A nanobody against the bacterial leucine-responsive regulatory protein

The starting design was a nanobody that sat across a helix and a neighbouring strand of its target, the bacterial leucine-responsive regulatory protein.

Target sequence: MLDDIDIKLLKTLQQEGRTKRNQLAELVGLSVPSVSDRLKKLEENKIIEGYYAKVNRIAFGLDILAYIHVIMESSKHYKSLITRVDKKPEILECHSVLGKGSHLIKVLVKNTEALEKLLGEIQSWPGVISTRTTFVLSTIKETTAINI

Starting design: EVQLVESGGGVVQPGGSLRLSCAASGFTFSDAVMYWYRQAAGIERELIASIFSSGGTYYVDSVKGRFTISRDNSENTMYLQMNSLRAEDTGLYYCARMEFEPVGGGVLSLENLFYWGQGTLVTVSS

Folding the sequences together gives this model.
């Protein structure tokens, strides 16, 4: 069961992931060892799933952000799809979705030629009937912080 | 009507060479990205090479350095020169073209339409 102190720690870390332990301890009115014990439990219980840097894609010339709707002929090949998705660093997200398409993937590539290469590869994957590409013109909001 | 016709397949010994052709019609060939795929018996179809309208190319690692994709826009023909052939290169080789087609009035959503040839068989055996 998460208490108010745990929620306060989580809220802070979602905004400033590198907040120091002494700053967190001051914020919640506990000792540094007590905060460390709480954070360890949150991590062990997978309440905190990890810590990551957010990297500016434009600095690396990764100019094409797109969503690809993958239409599969049946669920027979879903495990193969998952395996192939895991191997492609260009694929940032893969979601099983309802509707005509079975999966929605978020991809980030350098240019249209890289996208064309990726689409050619996906088209060869077992069970893939067709794909549809939705290009992102701009990202207005993107956050990992959830309302708790 | 988009048509792609592969030719040049055959039987060859390990270490040998073959040149595949893909004759294209029904679209502006010079604007198109073109692909070569192969499919071995009991295995999924695999993308092996791409050639973009710019003339830029991509190869999978297993064929890089041995295969060369090229295009002749004046003859609407794509080629695959296959050198240093190995037993694992045996399979049915397909050329393909992909076309982006706008969905409804939206320029942000595109149907990725693939067109395939009938395939040409390459057998590498001693």

All structures and binding outcomes here are predictions, with no experimental measurements behind them.

The binder's first two antigen-binding loops, CDR1 and CDR2, joined framework residues in covering the target helix from Glu113 to Ser124. Its long third loop, CDR3, ran beside the strand, where binder Leu108, Leu110 and Asn112 made backbone hydrogen bonds with target Phe135, Thr133 and Thr131, respectively. Each new design changed the binder, working from the best design so far.

The first design carried Tyr58→Arg in CDR2, where the tyrosine had rested against target Lys117 and hydrogen-bonded to target Glu121. Predicted binding was far weaker, and the binder could not be placed reliably. A positive charge beside the target's lysine may have been unfavourable.

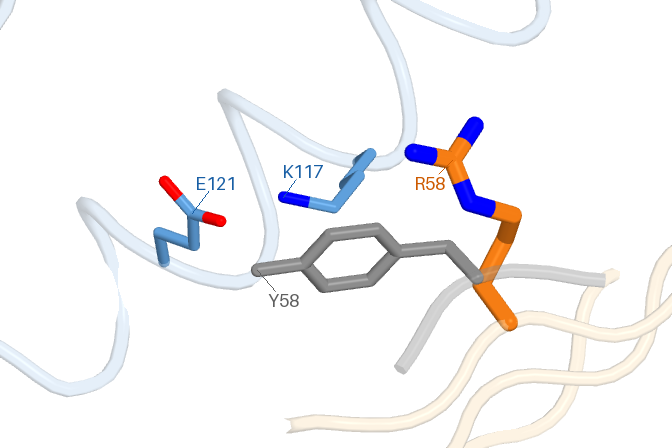
Tyr58→Arg beside target Lys117 and Glu121, with the old side chain gray, the new one orange and target residues blue. Here and below, any dashes link polar atoms that lie close in one sampled model; only those that persist from model to model count as bonds in the text.

Leu108→Asp and Asn112→Asp came together in CDR3. Besides their backbone bonds, the leucine had touched target Leu137, while the asparagine had nestled against target Leu119, Thr131 and Arg132 and hydrogen-bonded to Thr131 and Thr133. This design came out far behind in the prediction, with no dependable pose. Partly burying two negative charges was probably costly, though their effects could not be separated.

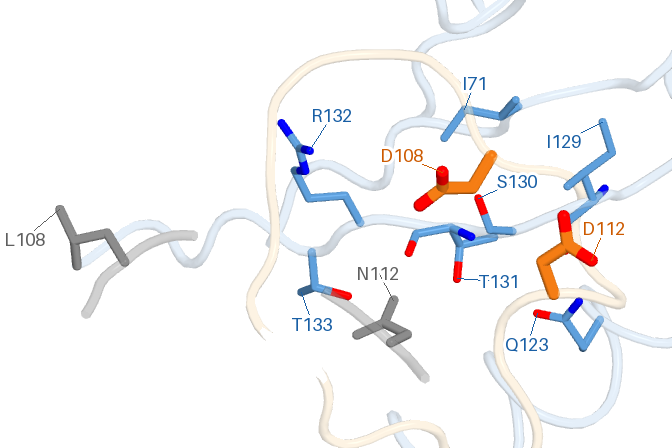
Leu108→Asp and Asn112→Asp, shown with target Thr131, Arg132 and Thr133.

The next design paired Glu111→Trp with Asn112→His, changing that same asparagine and a glutamate that had formed a salt bridge with target Arg132. Predicted affinity fell sharply, and the binding geometry was uncertain. Losing the charge pair or crowding the strand with rings could each have contributed.

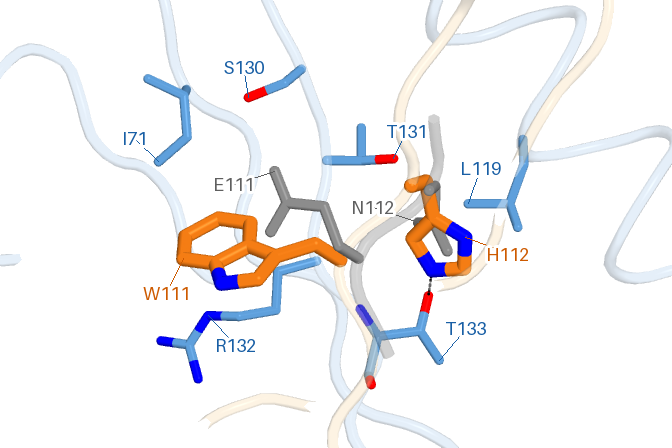
Glu111→Trp and Asn112→His near target Leu119, Thr131 and Arg132.

Tyr58→His put a smaller ring where the tyrosine had met target Lys117 and Glu121. Predicted binding was about the same, and the replacement was not kept. Histidine still touched the lysine but lacked the hydrogen bond to the glutamate, suggesting that this bond contributed little.

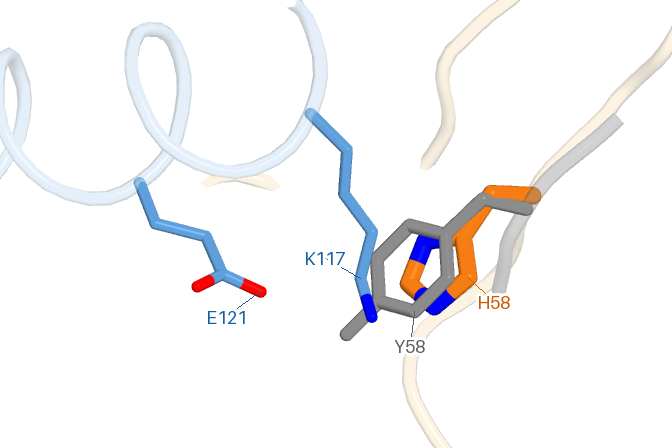
Tyr58→His beside target Lys117 and Glu121.

Asn112→Gln lengthened by one carbon the residue that had hydrogen-bonded to target Thr131 and Thr133. The modelled interface deteriorated severely, leaving no trustworthy contacts to inspect. Because glutamine keeps the amide group, the likely problem was reach: hydrogen bonds need particular distances and angles, and a backbone paired with a strand has little freedom to adjust.

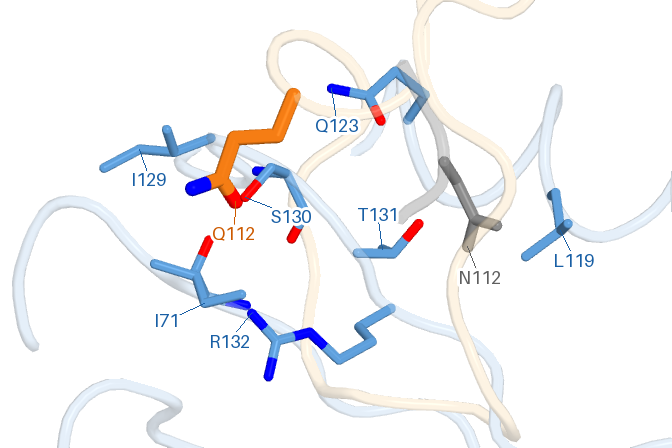
Asn112→Gln, shown with target Leu119, Gln123 and Thr131.

Ala32→Ser added a hydroxyl to a CDR1 residue that had no persistent contact with the target. This design came out ahead in the prediction and became the best design so far, so Ser32 was carried forward. The serine made no lasting contact either, leaving the gain unexplained by the interface.

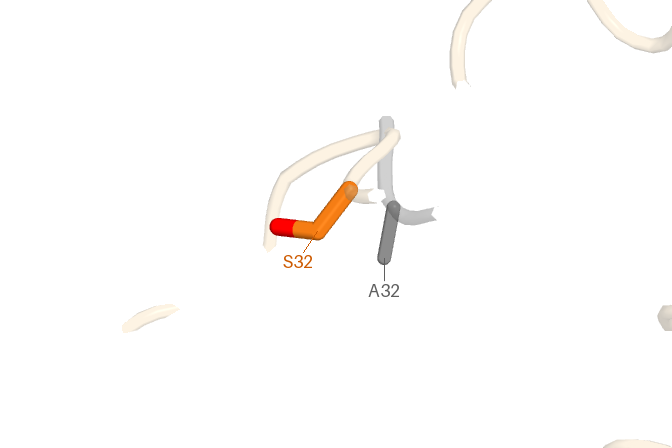
Ala32→Ser, with no target residue close enough to be drawn.

Leu108→His replaced the leucine lying against target Leu137. Predicted affinity fell steeply, and no clear binding position emerged. Two leucines make a natural hydrophobic pair, which a flat, more polar histidine probably could not reproduce.

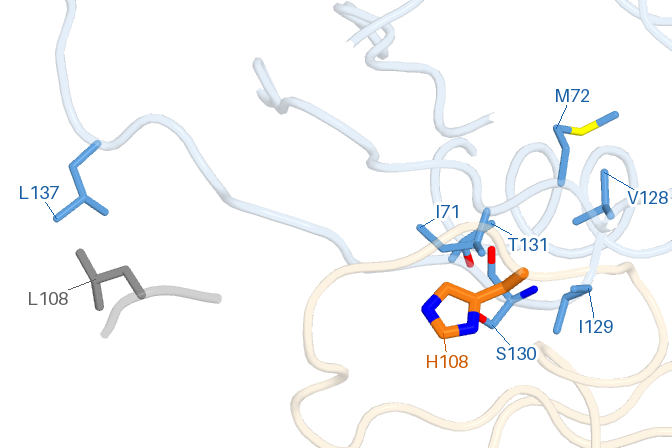
Leu108→His, shown with target Ile71, Thr131 and Leu137.

Val103→Asp changed a CDR3 valine that had leaned on target Arg132. The result was much weaker predicted binding, without a reliable pose. An acid near an arginine can form a salt bridge, but only with suitable geometry. Here it may instead have removed useful nonpolar packing or disturbed the loop.

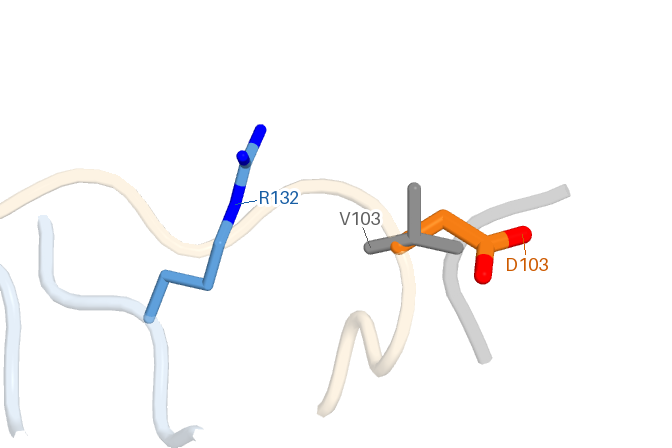
Val103→Asp beside target Arg132.

Another design combined Asn112→Asp, at the target strand, with Phe114→Asn, where the ring had covered Gly120 and Gln123 of the target helix. It came out far behind in the prediction and could not be positioned with confidence. Aspartate lacks asparagine's side-chain hydrogen-bond donor, and asparagine lacks phenylalanine's broad surface, so either change could have been responsible.

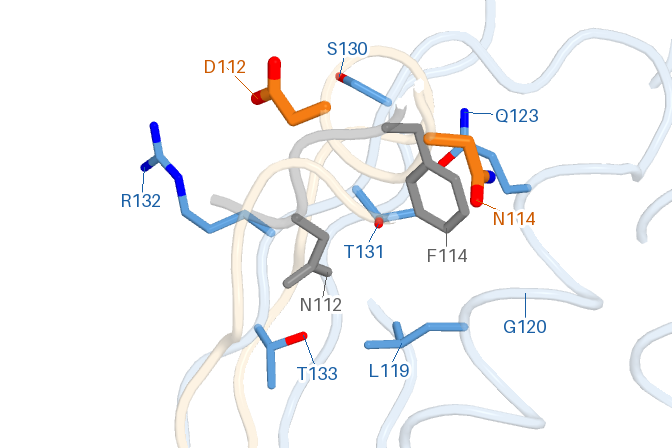
Asn112→Asp and Phe114→Asn near target Gly120, Gln123 and Thr131.

Asn112→Leu and Phe114→Thr altered the same strand and helix contacts. The modelled interface deteriorated greatly, and its arrangement was unresolved. Leucine approximates asparagine's size without its polar group, while threonine is much smaller than phenylalanine, so hydrogen bonding and packing may both have suffered.

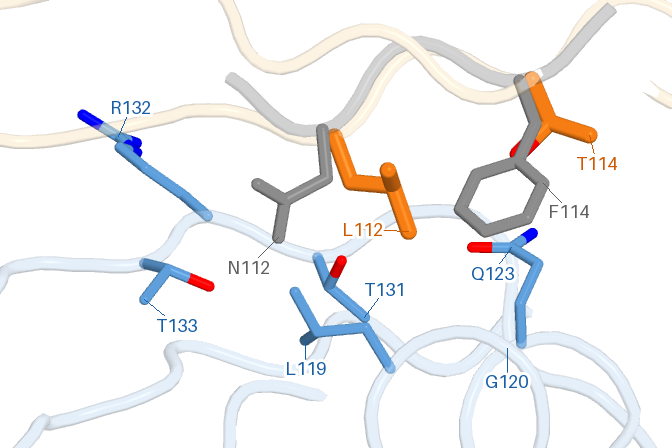
Asn112→Leu and Phe114→Thr near target Leu119, Gly120, Gln123 and Thr133.

Val103→Leu and Leu108→Gln changed the residues touching target Arg132 and Leu137, respectively. Predicted binding was far weaker, with no convincing placement. A polar residue at binder position 108 was a plausible cause, given the histidine result, although the larger residue at 103 could also have interfered.

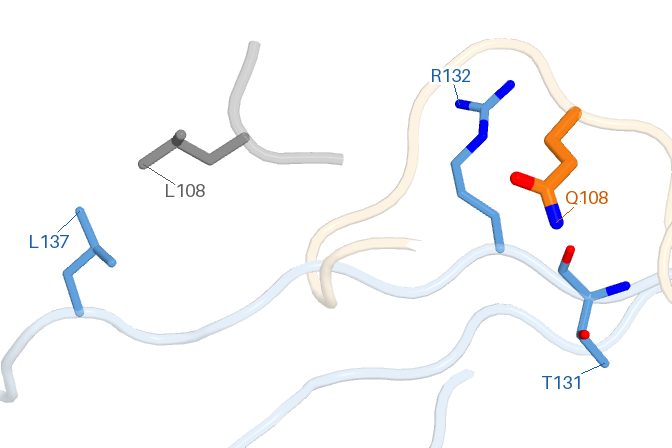
Leu108→Gln, shown with target Thr131, Arg132 and Leu137.

Tyr58→Ala and Leu110→Tyr were made together. In the best design so far, the tyrosine had touched target Lys117, and the leucine had lain against target Phe135 while its backbone paired with Thr133. Predicted affinity rose, and both replacements were kept. The new residues preserved those contacts, and binder Phe100 now also reached target Phe135. Better aromatic packing around that target ring was a possible reason, but neither replacement was tested alone.

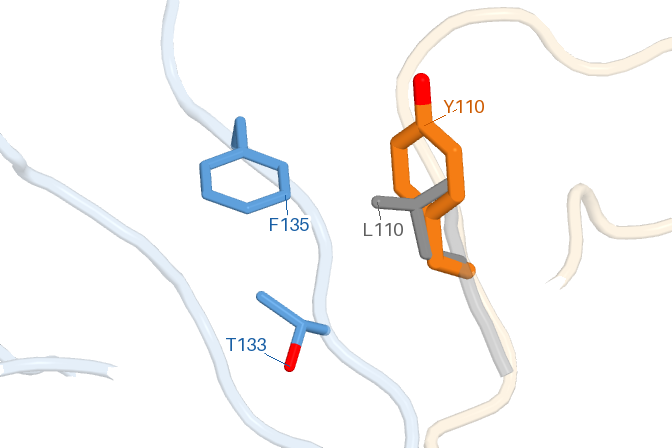
Leu110→Tyr beside target Thr133 and Phe135.

Leu108→Ser and Asn112→Leu changed both ends of the paired stretch, where the old residues had met target Phe135 and Leu137 at one end and Leu119 and Thr131 through Thr133 at the other. Predicted affinity fell a long way, and the model offered no secure pose. The pair probably gave up both a hydrophobic contact and well-placed hydrogen bonds.

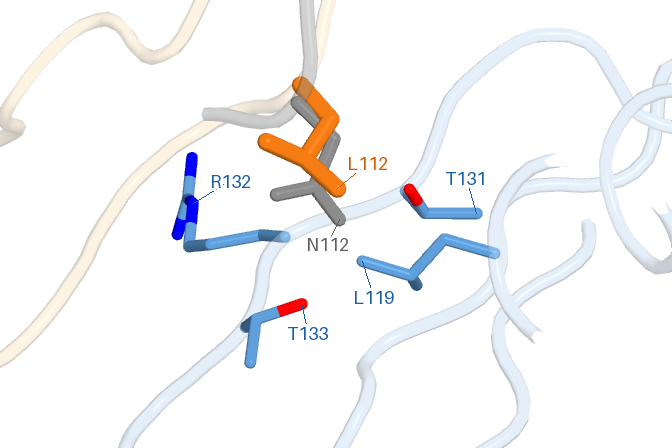
Asn112→Leu among target Leu119, Thr131, Arg132 and Thr133.

The following design carried Phe52→His, Leu108→Tyr and Tyr110→Glu. The CDR2 phenylalanine had spanned target Glu113, Glu116 and Lys117, while the other two side chains had touched target Leu137 and Phe135. In the prediction it came out far behind, with its contacts undetermined. Placing a charge against target Phe135 was one of several possible causes.

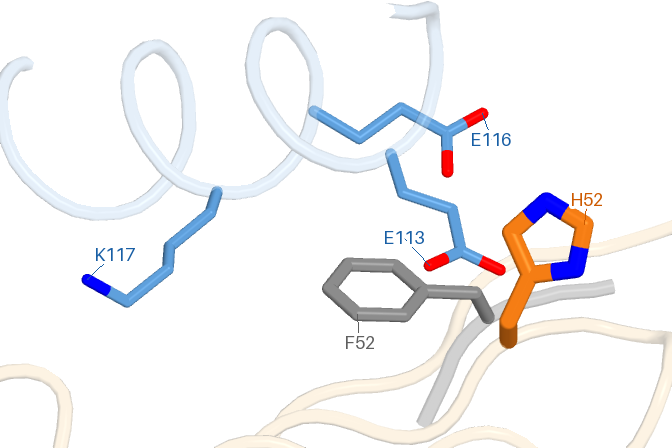
Phe52→His beside target Glu113, Glu116 and Lys117.

Phe100→Met, Val107→Thr and Leu113→Val all lay in CDR3. The phenylalanine had touched target Leu119 and Phe135, whereas the other two had no consistent target contact. The modelled interface improved, and all three passed into the best design so far. Met100 met target Thr133 and Phe135, Thr107 and Val113 still lacked steady contacts, and binder Asn112 no longer rested on target Arg132. Flexible methionine may have fitted better, or the other replacements may have helped shape the loop.

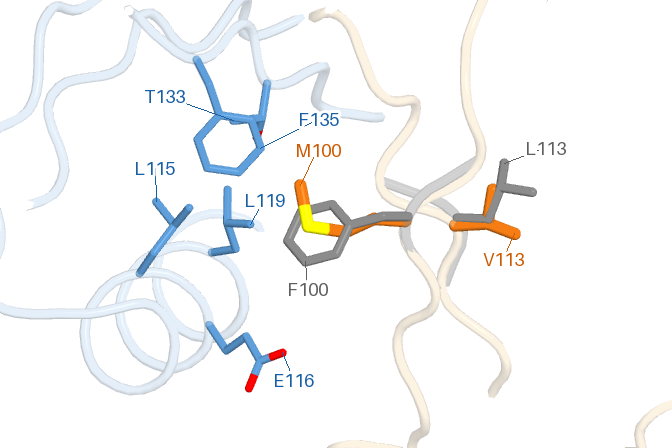
Phe100→Met and Leu113→Val, shown with target Leu119, Thr133 and Phe135.

Phe52→Arg and Tyr110→Arg replaced one ring lying on target Glu113 and Glu116 and another lying on target Phe135. Predicted binding was much weaker. Yet Arg52 formed a salt bridge with target Glu116, hydrogen-bonded to target Thr112 and still touched Glu113. Arg110 kept the backbone bond to target Thr133 but lost the contact with Phe135. Binder Ser54 also lost its hydrogen bond to target Glu113, and binder Met100 its contact with target Thr133. The new polar interactions apparently did not repay these losses.

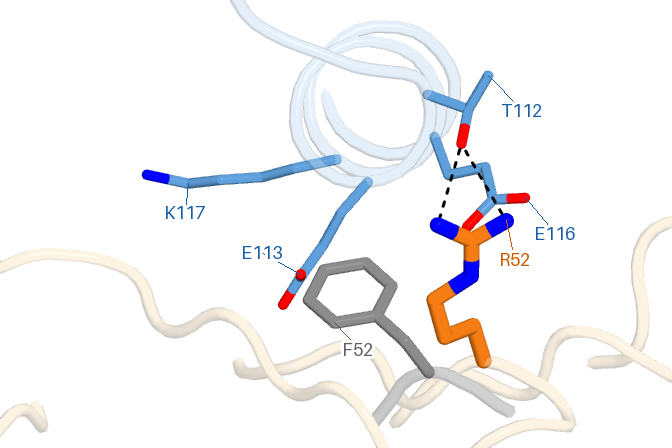
Phe52→Arg beside target Thr112, Glu113, Glu116 and Lys117.

The best design overall carried Ala32→Ser, Tyr58→Ala, Phe100→Met, Val107→Thr, Leu110→Tyr and Leu113→Val. Its predicted binding was far stronger than that of the starting design, and its interface was modelled with confidence.

Final design: EVQLVESGGGVVQPGGSLRLSCAASGFTFSDSVMYWYRQAAGIERELIASIFSSGGTAYVDSVKGRFTISRDNSENTMYLQMNSLRAEDTGLYYCARMEMEPVGGGTLSYENVFYWGQGTLVTVSS

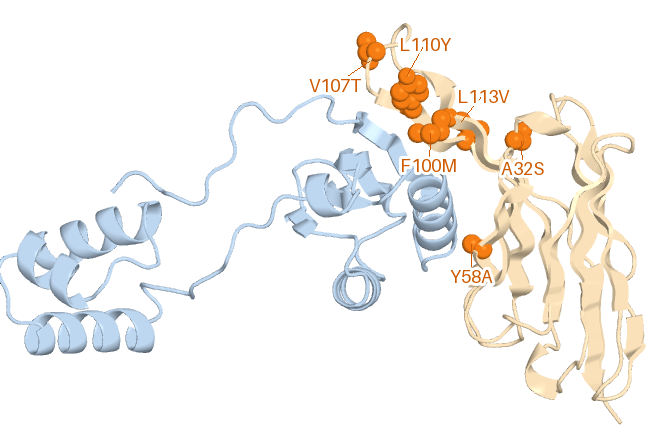
The whole final complex, with the target pale blue, the binder pale orange and side chains that differ from the start as orange spheres.

Against this target, the predictions favoured a CDR3 paired backbone to backbone with the strand from Thr131 to Phe135. Single replacements gave the clearest support for three binder residues: Asn112, a short amide near the target threonines; Leu108, a hydrophobic partner for target Leu137; and Val103, a small nonpolar group against target Arg132. Evidence for tyrosine at binder position 110, methionine at 100, glutamate at 111 and phenylalanines at 52 and 114 came only from combined replacements. Binder Tyr35, Tyr37 and Leu47 covered the helix around target Gly120 but were never varied.

Binder position 58 tolerated histidine, and alanine in combination, but not arginine. The predictions also disfavoured every design that altered Asn112, made position 108 more polar, or put a charge in place of the packing residues at 52, 103 or 110, even where the target offered an opposite charge nearby.